User: The site on this DUF309 domain-containing protein from Bacillaceae mixes aromatic and aliphatic side chains with charges of both signs. How can a 64-residue minibinder cover the greasy parts while satisfying the charges?

Target: MDFPLSYIKYLYHFHVDRDYFECHEVLEEYWKDHGMERNSIWVGLIQLAVSYYHYRNNNRKGAIKLMNRVLLLLQNSYLEMDRLGIHYPELIKILKDSHQKMRKNQPYKAINFPIKDKKLYILCQSYCNEKSINWGNPDTNTPVQILFKHKWRRTPNSKKHENKTSV

Starting binder: MSPSLLLLDPDEVEAVARRVRRRLRREGNTDARALIEAFARERGIDDPSDVRAFVITVLDELDD

The two are predicted to dock like this:
């Protein structure tokens, strides 16, 4: 089974460095290049990562809203998830449990996709070998740079120029 | 805010959607997509695929 490189990168960032912002970036770029369908499975995976970005950043309201949309969007995605090497019933169980934990104000804990395709798992491990990092990072001490990555990327290059351009 | 961060900030999406809803109620026959595109331009969003992503995100919020 052939998997898009962007999807492999998404799984890497989701499981290894827990960089949910980068998960969103790599798949949003792919989605834009492949039709930008509003109800595509890619939107569901993007919103899952964004839900977890907000969950970890203590925006529980935003995390809950996005997870609810993920569950609605993915409810009929068995064949598509199967083609992506994911155990669909287990994924849905994990996401429903996550949604409930968010609603009960339980603290953030990282989750892992239930990967069932052995070739997909090996491809993800091969991508990790250059980084010397293990799959399934529990994410108990997320670096500040990753937690607030959306704020760091918005700074213009010319700081001195910005001091003169206000009005 | 950057178009790529719009999907990351549900509060900003809600704020834009509230403005869109208010404008639609006031003006009656305004095309929602055209209005959202105008809000995208106000935010400096110029790339066509980024505008489309912004429109999709706000439309999803309006349907809630």
């Amino acid at each position: 089974m052939d998997f898009p490189l962007s999807y492999i990168k998404y799984l890497y960032h989701f499981h290894v460095d827990r960089d949910y912002f980068e998960c969103h970036e790599v798949l949003e770029e792919y989605w834009k290049d492949h039709g930008m369908e509003r109800n595509s499975i890619w939107v569901g995976l993007i919103q899952l990562a964004v839900s977890y970005y907000h969950y970890r950043n203590n925006n529980r309201k935003g995390a809950i809203k996005l997870m609810n949309r993920v569950l609605l969007l993915l409810q009929n995605s068995y064949l598509e998830m199967d083609r992506l090497g994911i155990h669909y019933p287990e994924l849905i169980k994990i996401l429903k449990d996550s949604h409930q934990k968010m609603r009960k104000n339980q603290p953030y804990k990282a989750i892992n996709f239930p990967i069932k395709d052995k070739k997909l798992y090996i491809l993800c491990q091969s991508y990790c070998n250059e980084k010397s990092i293990n799959w399934g990072n529990p994410d108990t001490n997320t670096p500040v740079q990753i937690l607030f990555k959306h704020k760091w990327r918005r700074t213009p290059n010319s700081k001195k120029h910005e001091n003169k351009t206000s009005v | 805010m950057s178009p790529s961060l719009l999907l990351l900030d549900p509060d900003e999406v809600e704020a834009v959607a509230r403005r869109v809803r208010r404008r639609l109620r006031r003006e009656g026959n305004t095309d929602a997509r055209a209005l959202i595109e105008a809000f995208a331009r106000e935010r400096g969003i110029d790339d066509p695929s980024d505008v489309r992503a912004f429109v999709i995100t706000v439309l999803d919020e309006l349907d809630d």

Model: Each step makes substitutions in the binder and is compared with the incumbent, the best design so far. All structures and binding effects are computed, with none tested experimentally.

User: The first step is I56->V, L59->H, E61->I and D64->I. I56 rests against target W31 and R38, the L59 backbone hydrogen-bonds to R38, E61 pairs with target K65 and R69, and D64 with R69. Is the interaction likely to be reinforced?

Model: No, it is predicted to be undermined, so the starting design stays. No reliable pose emerges, but removing acids that face basic residues plausibly costs attraction.

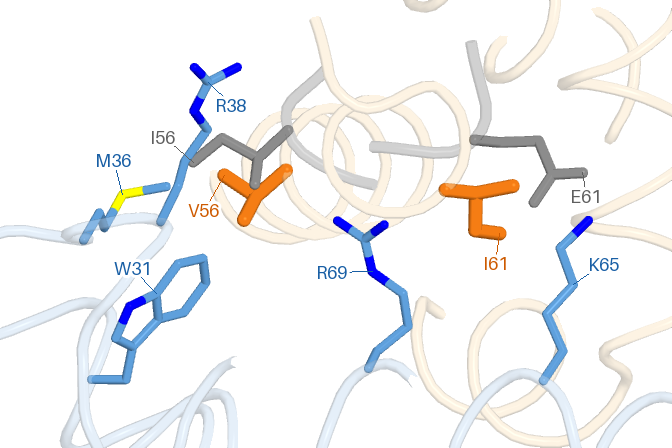
I56->V and E61->I near target W31, R38, K65 and R69, with old side chains gray, new ones orange and target residues blue. Each close-up shows one of several predicted models, with close polar atoms joined by dashes; the description keeps to bonds found in a majority of the models.

User: L7 touches target H24, and D9 grazes target H54. L8 lies against target F21, H24, V50 and Y53, its backbone bonding to H54. If L7->I, L8->V and D9->E were the only differences, would binding remain the same?

Model: No, predicted binding decreases, and the incumbent stays. The placement is uncertain, though side chains that branch near the backbone may fit this loop poorly.

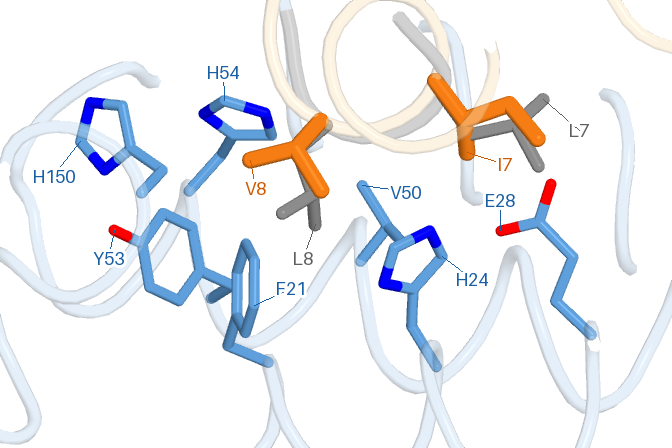
L8->V and L7->I near target F21, H24, V50 and Y53.

User: R43 has no stable partner, S49 meets target K32, and R52 touches target M36 and hydrogen-bonds to the backbone of G35 and M36. Tell me whether R43->Y, S49->R and R52->K gain or lose affinity.

Model: The variant gains predicted affinity and becomes the incumbent. R49 forms salt bridges with target E29 and D33 while lying along K32 and M36. K52 keeps the M36 contact without the hydrogen bonds. Reaching the acidic patch probably helps, although no substitution is isolated.

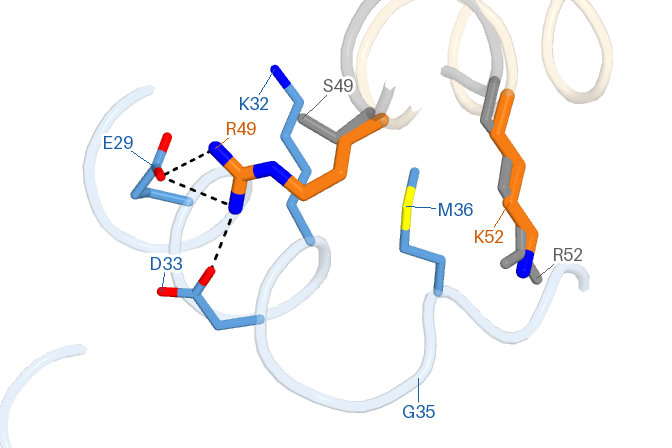
S49->R and R52->K near target E29, K32, D33 and M36.

User: D60 pairs with target R38, and D64 with target R69. Which direction does affinity move with D60->Y and D64->W?

Model: Downward in the prediction, so neither is kept. The binding geometry is unresolved, but aromatic rings probably cannot replace the attraction between carboxylates and arginines.

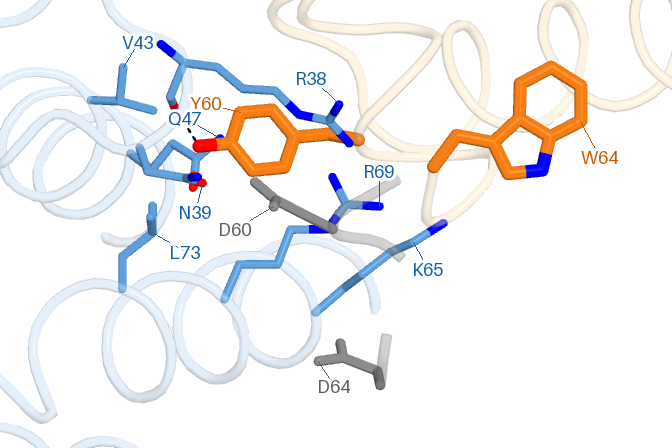
D60->Y and D64->W near target R38, K65 and R69.

User: D9 skims target H54, K52 touches target M36, and the L59 backbone bonds to target R38. Are D9->N, K52->A and L59->D likely to reinforce the interaction?

Model: No, they are expected to undermine it and are dropped. Alanine may be too short to cover M36, though there is no dependable pose to confirm that.

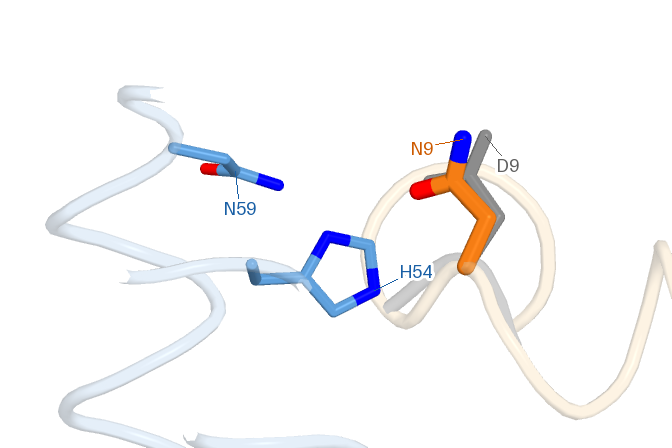
D9->N near target H54 and N59.

User: D9 and K52 have those same neighbors, and D63 pairs with target R38. With only D9->L, K52->V and D63->W, would binding remain the same?

Model: No, computed binding decreases sharply, and the incumbent stands. The complex is poorly defined. Lost charge pairing at R38 and a shorter reach toward M36 are possible causes.

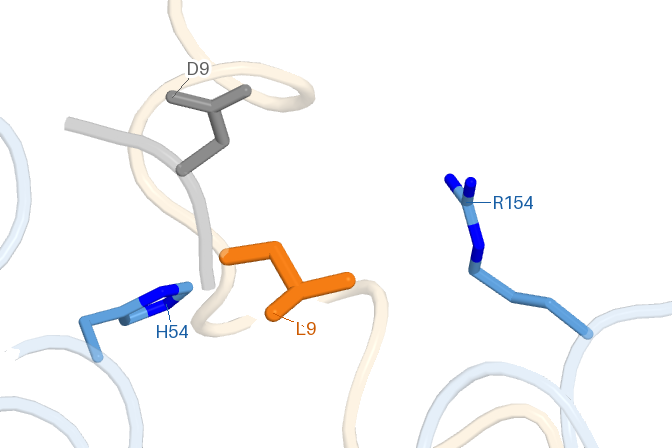
D9->L near target H54 and R154.

User: Take D11->E, R49->S, K52->R and E61->D. D11 brushes target N59, R49 bridges to target E29 and D33, K52 meets target M36, and E61 pairs with target K65 and R69. Does this variant gain or lose affinity?

Model: It loses much predicted affinity and is discarded, with no clear pose. Serine cannot make the salt bridges of R49. However, positions 49 and 52 merely return to their starting residues, so the other substitutions may contribute in this combination.

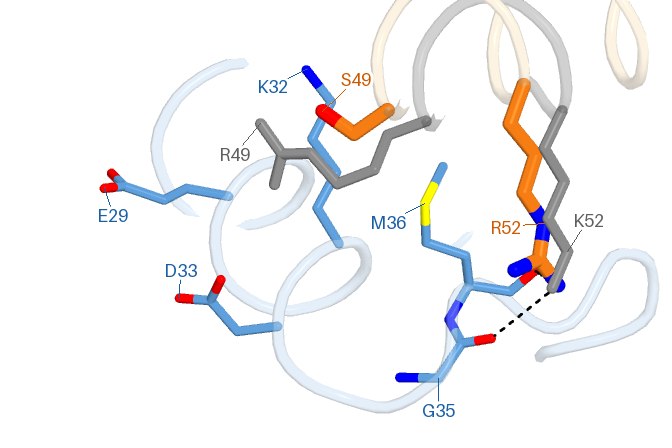
R49->S and K52->R near target E29, D33 and M36.

User: Which way does affinity move with R49->E, E61->K and D64->E? R49 faces target E29 and D33, E61 faces target K65 and R69, and D64 shares R69.

Model: Steeply downward, as modeled, so the incumbent remains. No trustworthy arrangement appears, but the charge reversals would be expected to turn attraction into repulsion.

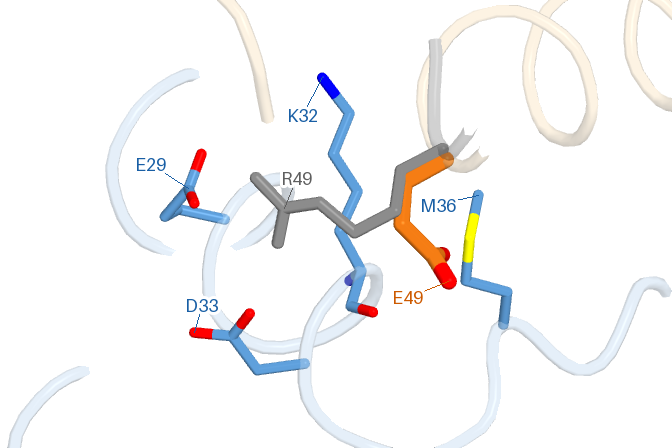
R49->E, laid onto the earlier design's pose, near target E29, K32 and D33.

User: R49->K and D60->A replace the partners of target E29 and D33 and of target R38, respectively. Is the interaction likely to be reinforced?

Model: No, it is predicted to be badly undermined, and both are rejected. The pose is uncertain. Lysine keeps the charge but lacks arginine's broad hydrogen-bonding group, while alanine removes an acid, and either could matter.

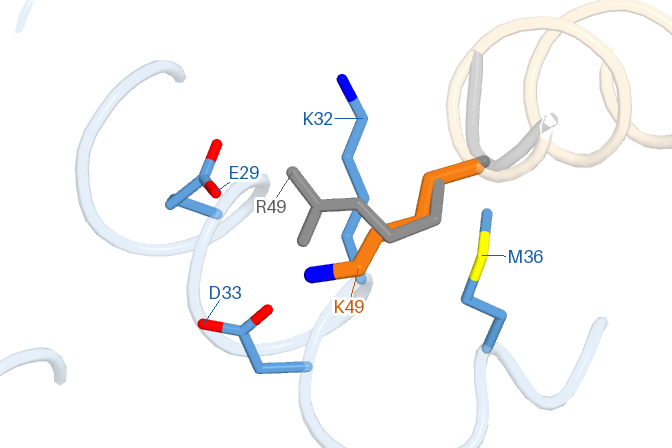
R49->K, laid onto the earlier design's pose, near target E29, D33 and M36.

User: I56 sits against target W31 and R38, while D63 and D64 pair with target R38 and R69. If I56->H, D63->Q and D64->Q were the only differences, would binding hold steady?

Model: No, modeled binding falls greatly, leaving the incumbent in place. Without a settled pose, I can only infer that polar histidine suits W31 poorly or that neutral amides attract the arginines less.

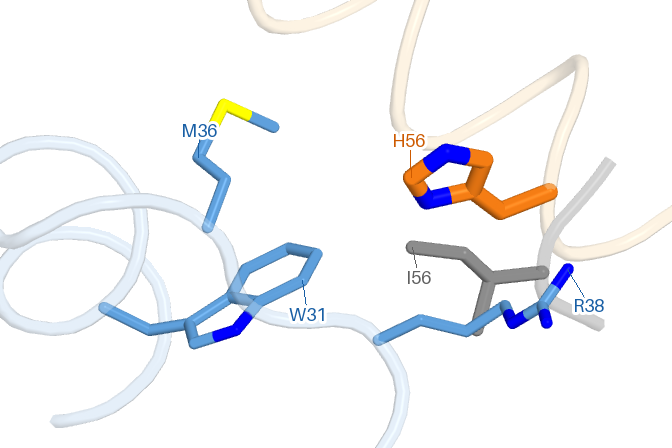
I56->H near target W31, M36 and R38.

User: S4 hydrogen-bonds to target E25, R49 pairs with target E29 and D33, and D50 with target K32. Tell me whether S4->H, R49->V and D50->W gain or lose affinity.

Model: They lose predicted affinity heavily and are not kept. The binder's position is unclear, but hydrophobic replacements at 49 and 50 would forfeit neighboring salt bridges.

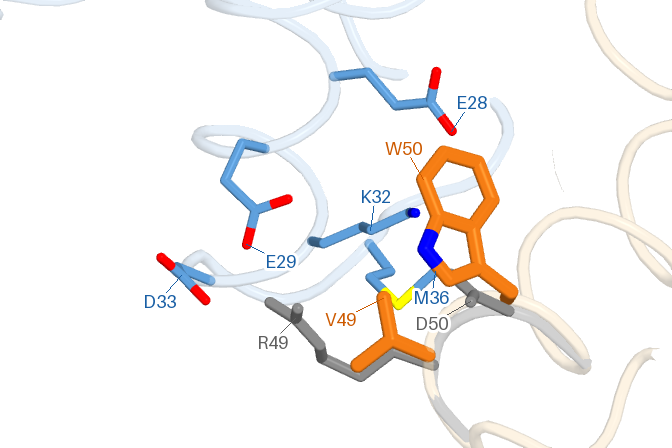
R49->V and D50->W, laid onto the earlier design's pose, near target E29, K32 and D33.

User: P3 has no lasting contact, and L7 now only grazes target H24, E28 and V50. Which direction does affinity move with P3->A and L7->M?

Model: Upward in the prediction, giving a new incumbent. A3 brushes target E28, and M7 lightly meets target H24, E28, W31 and V50. Such faint contacts explain little, though a more flexible loop may settle more easily.

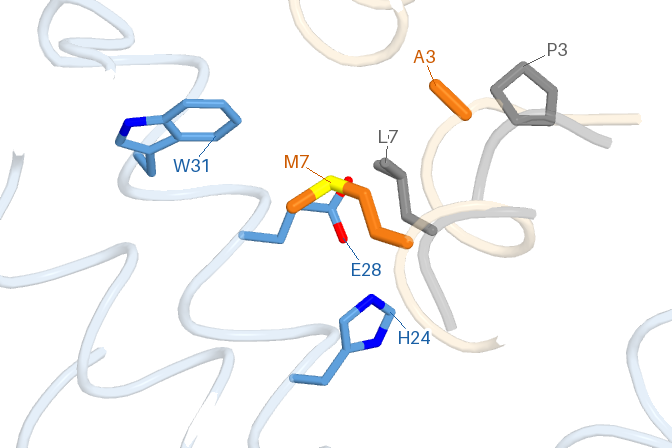
L7->M and P3->A near target H24, E28 and W31, with the old binder laid onto the new pose.

User: In this incumbent, L5 touches target R154 and D9 pairs with it. L8 contacts target F21, H24, V50 and H150 and bonds through its backbone to H54, while R49 retains target E29 and D33. Are L5->E, L8->H, D9->N and R49->Q likely to reinforce the interaction?

Model: No, they are predicted to undermine it severely and are dropped. The pose shifts. H8 lies against target F21, H24 and Y53 and hydrogen-bonds to H24 and H54, but E5 only skims target K164, and N9 target H54. Q49 touches target K32 and bonds to its backbone. These contacts apparently fail to repay the lost salt bridges.

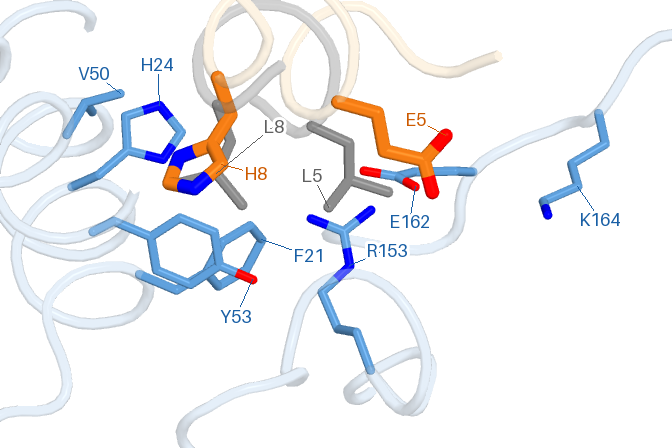
L8->H and L5->E near target F21, H24, Y53 and K164.

User: S4 hydrogen-bonds to target H24, E25 and E28, L6 has no regular partner, and L5 and L8 sit as before. With only S4->D, L5->V, L6->F and L8->M, would binding remain the same?

Model: No, predicted binding increases, and this becomes the incumbent. The binder repositions, setting F6 against target E28, W31, V43, I46 and Q47. V5 and M8 disengage, while M7 settles onto target F21, H24 and V50, where L8 was. D4 touches F21 and hydrogen-bonds to H24 but sits near the like charges of E25 and E28. The new hydrophobic packing may outweigh that repulsion.

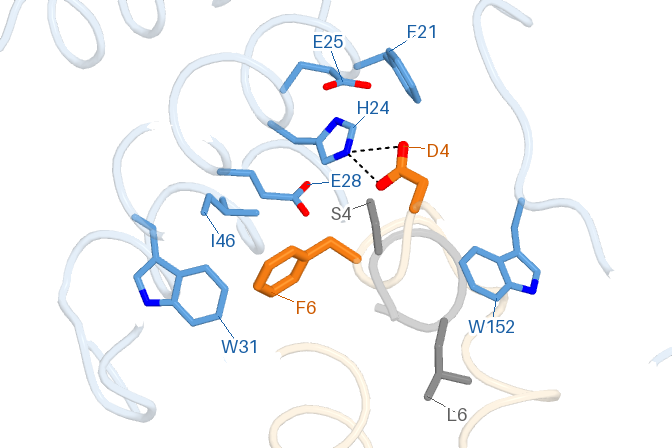
S4->D and L6->F near target F21, H24, E25, E28, W31 and I46.

User: V5 is disengaged, M7 covers target F21, H24, V50 and Y53, and E61 pairs with target K65. Does the variant with V5->M, M7->L and E61->Y gain or lose affinity?

Model: It loses computed affinity, so the incumbent stays. In a shifted pose, M5 remains free, L7 covers the same residues and adds a backbone bond to target H54, and Y61 leans on target R69. Losing the acid at 61 may hurt, but binder D11 takes up K65, so the contacts give no clear explanation.

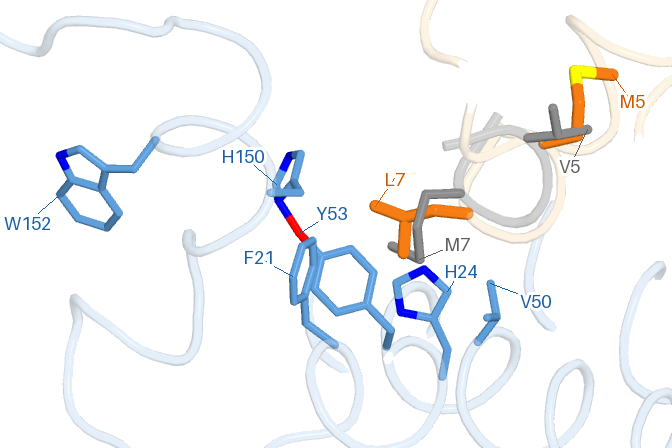
M7->L and V5->M near target F21, H24, V50 and Y53.

User: Binder R18, R33 and V51 make no consistent contact with the target. Which way does affinity move with R18->K, R33->E and V51->Q?

Model: Upward, as modeled, and all are carried forward. The new residues also stay off the target. Elsewhere, K52 gains target W31, F6 loses target Q47, and L59 loses its backbone bond to target R38. These changes do not readily explain the gain.

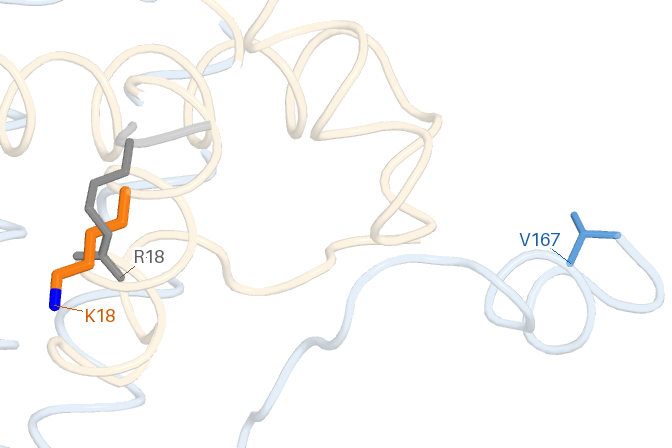
R18->K with target V167.

User: A15, T30 and A32 lack steady partners, while E61 now pairs with target K65 and R69. Are A15->R, T30->V, A32->R and E61->D likely to reinforce the interaction?

Model: Yes, it is predicted to be reinforced, making this the incumbent. R15, V30 and R32 stay out of contact, and D61 keeps only R69. Binder S2 gains a hydrogen bond to target E28 and P10 meets K65, while D11 and E14 lose target K61 and K52 loses target W31. The cause is unclear, especially since E61->D also appears in an earlier losing combination.

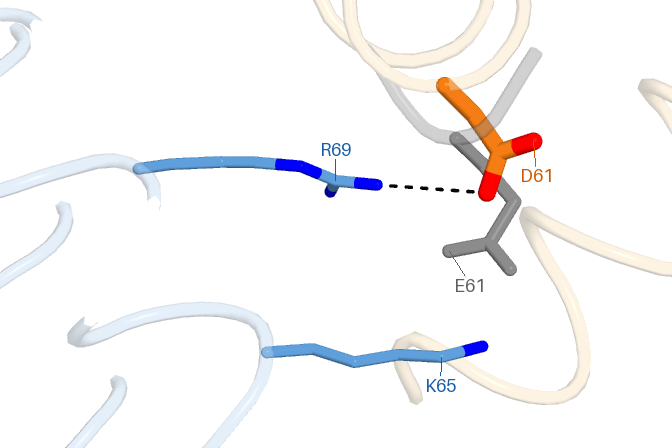
E61->D near target K65 and R69.

User: Which design is best overall, and what does this target want?

Model: The current incumbent, which is predicted to bind far better than the start: MSADVFMMDPDEVERVAKRVRRRLRREGNVDREALIEAFAREYGIDDPRDQKAFVITVLDDLDD

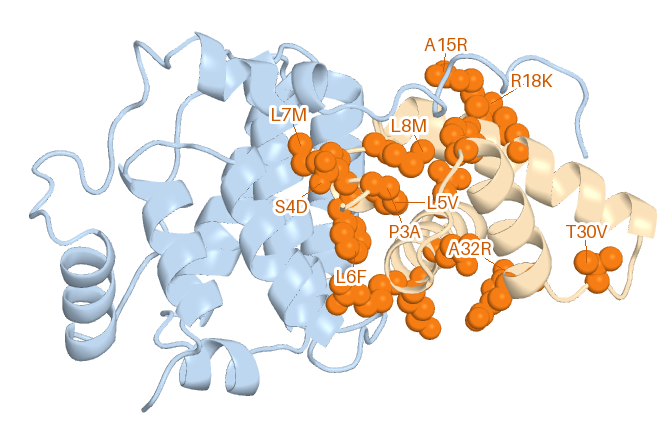
The final complex, with the target pale blue, the binder pale orange and side chains that differ from the start as orange spheres.

The predictions favor hydrophobic packing bordered by matched charges. In the binder's opening loop, aromatic F6 covers target W31, V43 and I46, and flexible M7 covers target F21, H24, V50 and Y53. On the third helix, nonpolar A53 and I56 meet W31, and the long K52 side chain reaches target M36.

They also favor arginine at binder position 49, facing target D33, and acids opposite the target's bases: D11 and E14 for K65, D50 for K32, D60 and D63 for R38, and D61 and D64 for R69. Avoid neutralizing or reversing those third-helix charges, or making position 56 smaller or polar. Because the substitutions come in groups, each single-position preference remains an inference.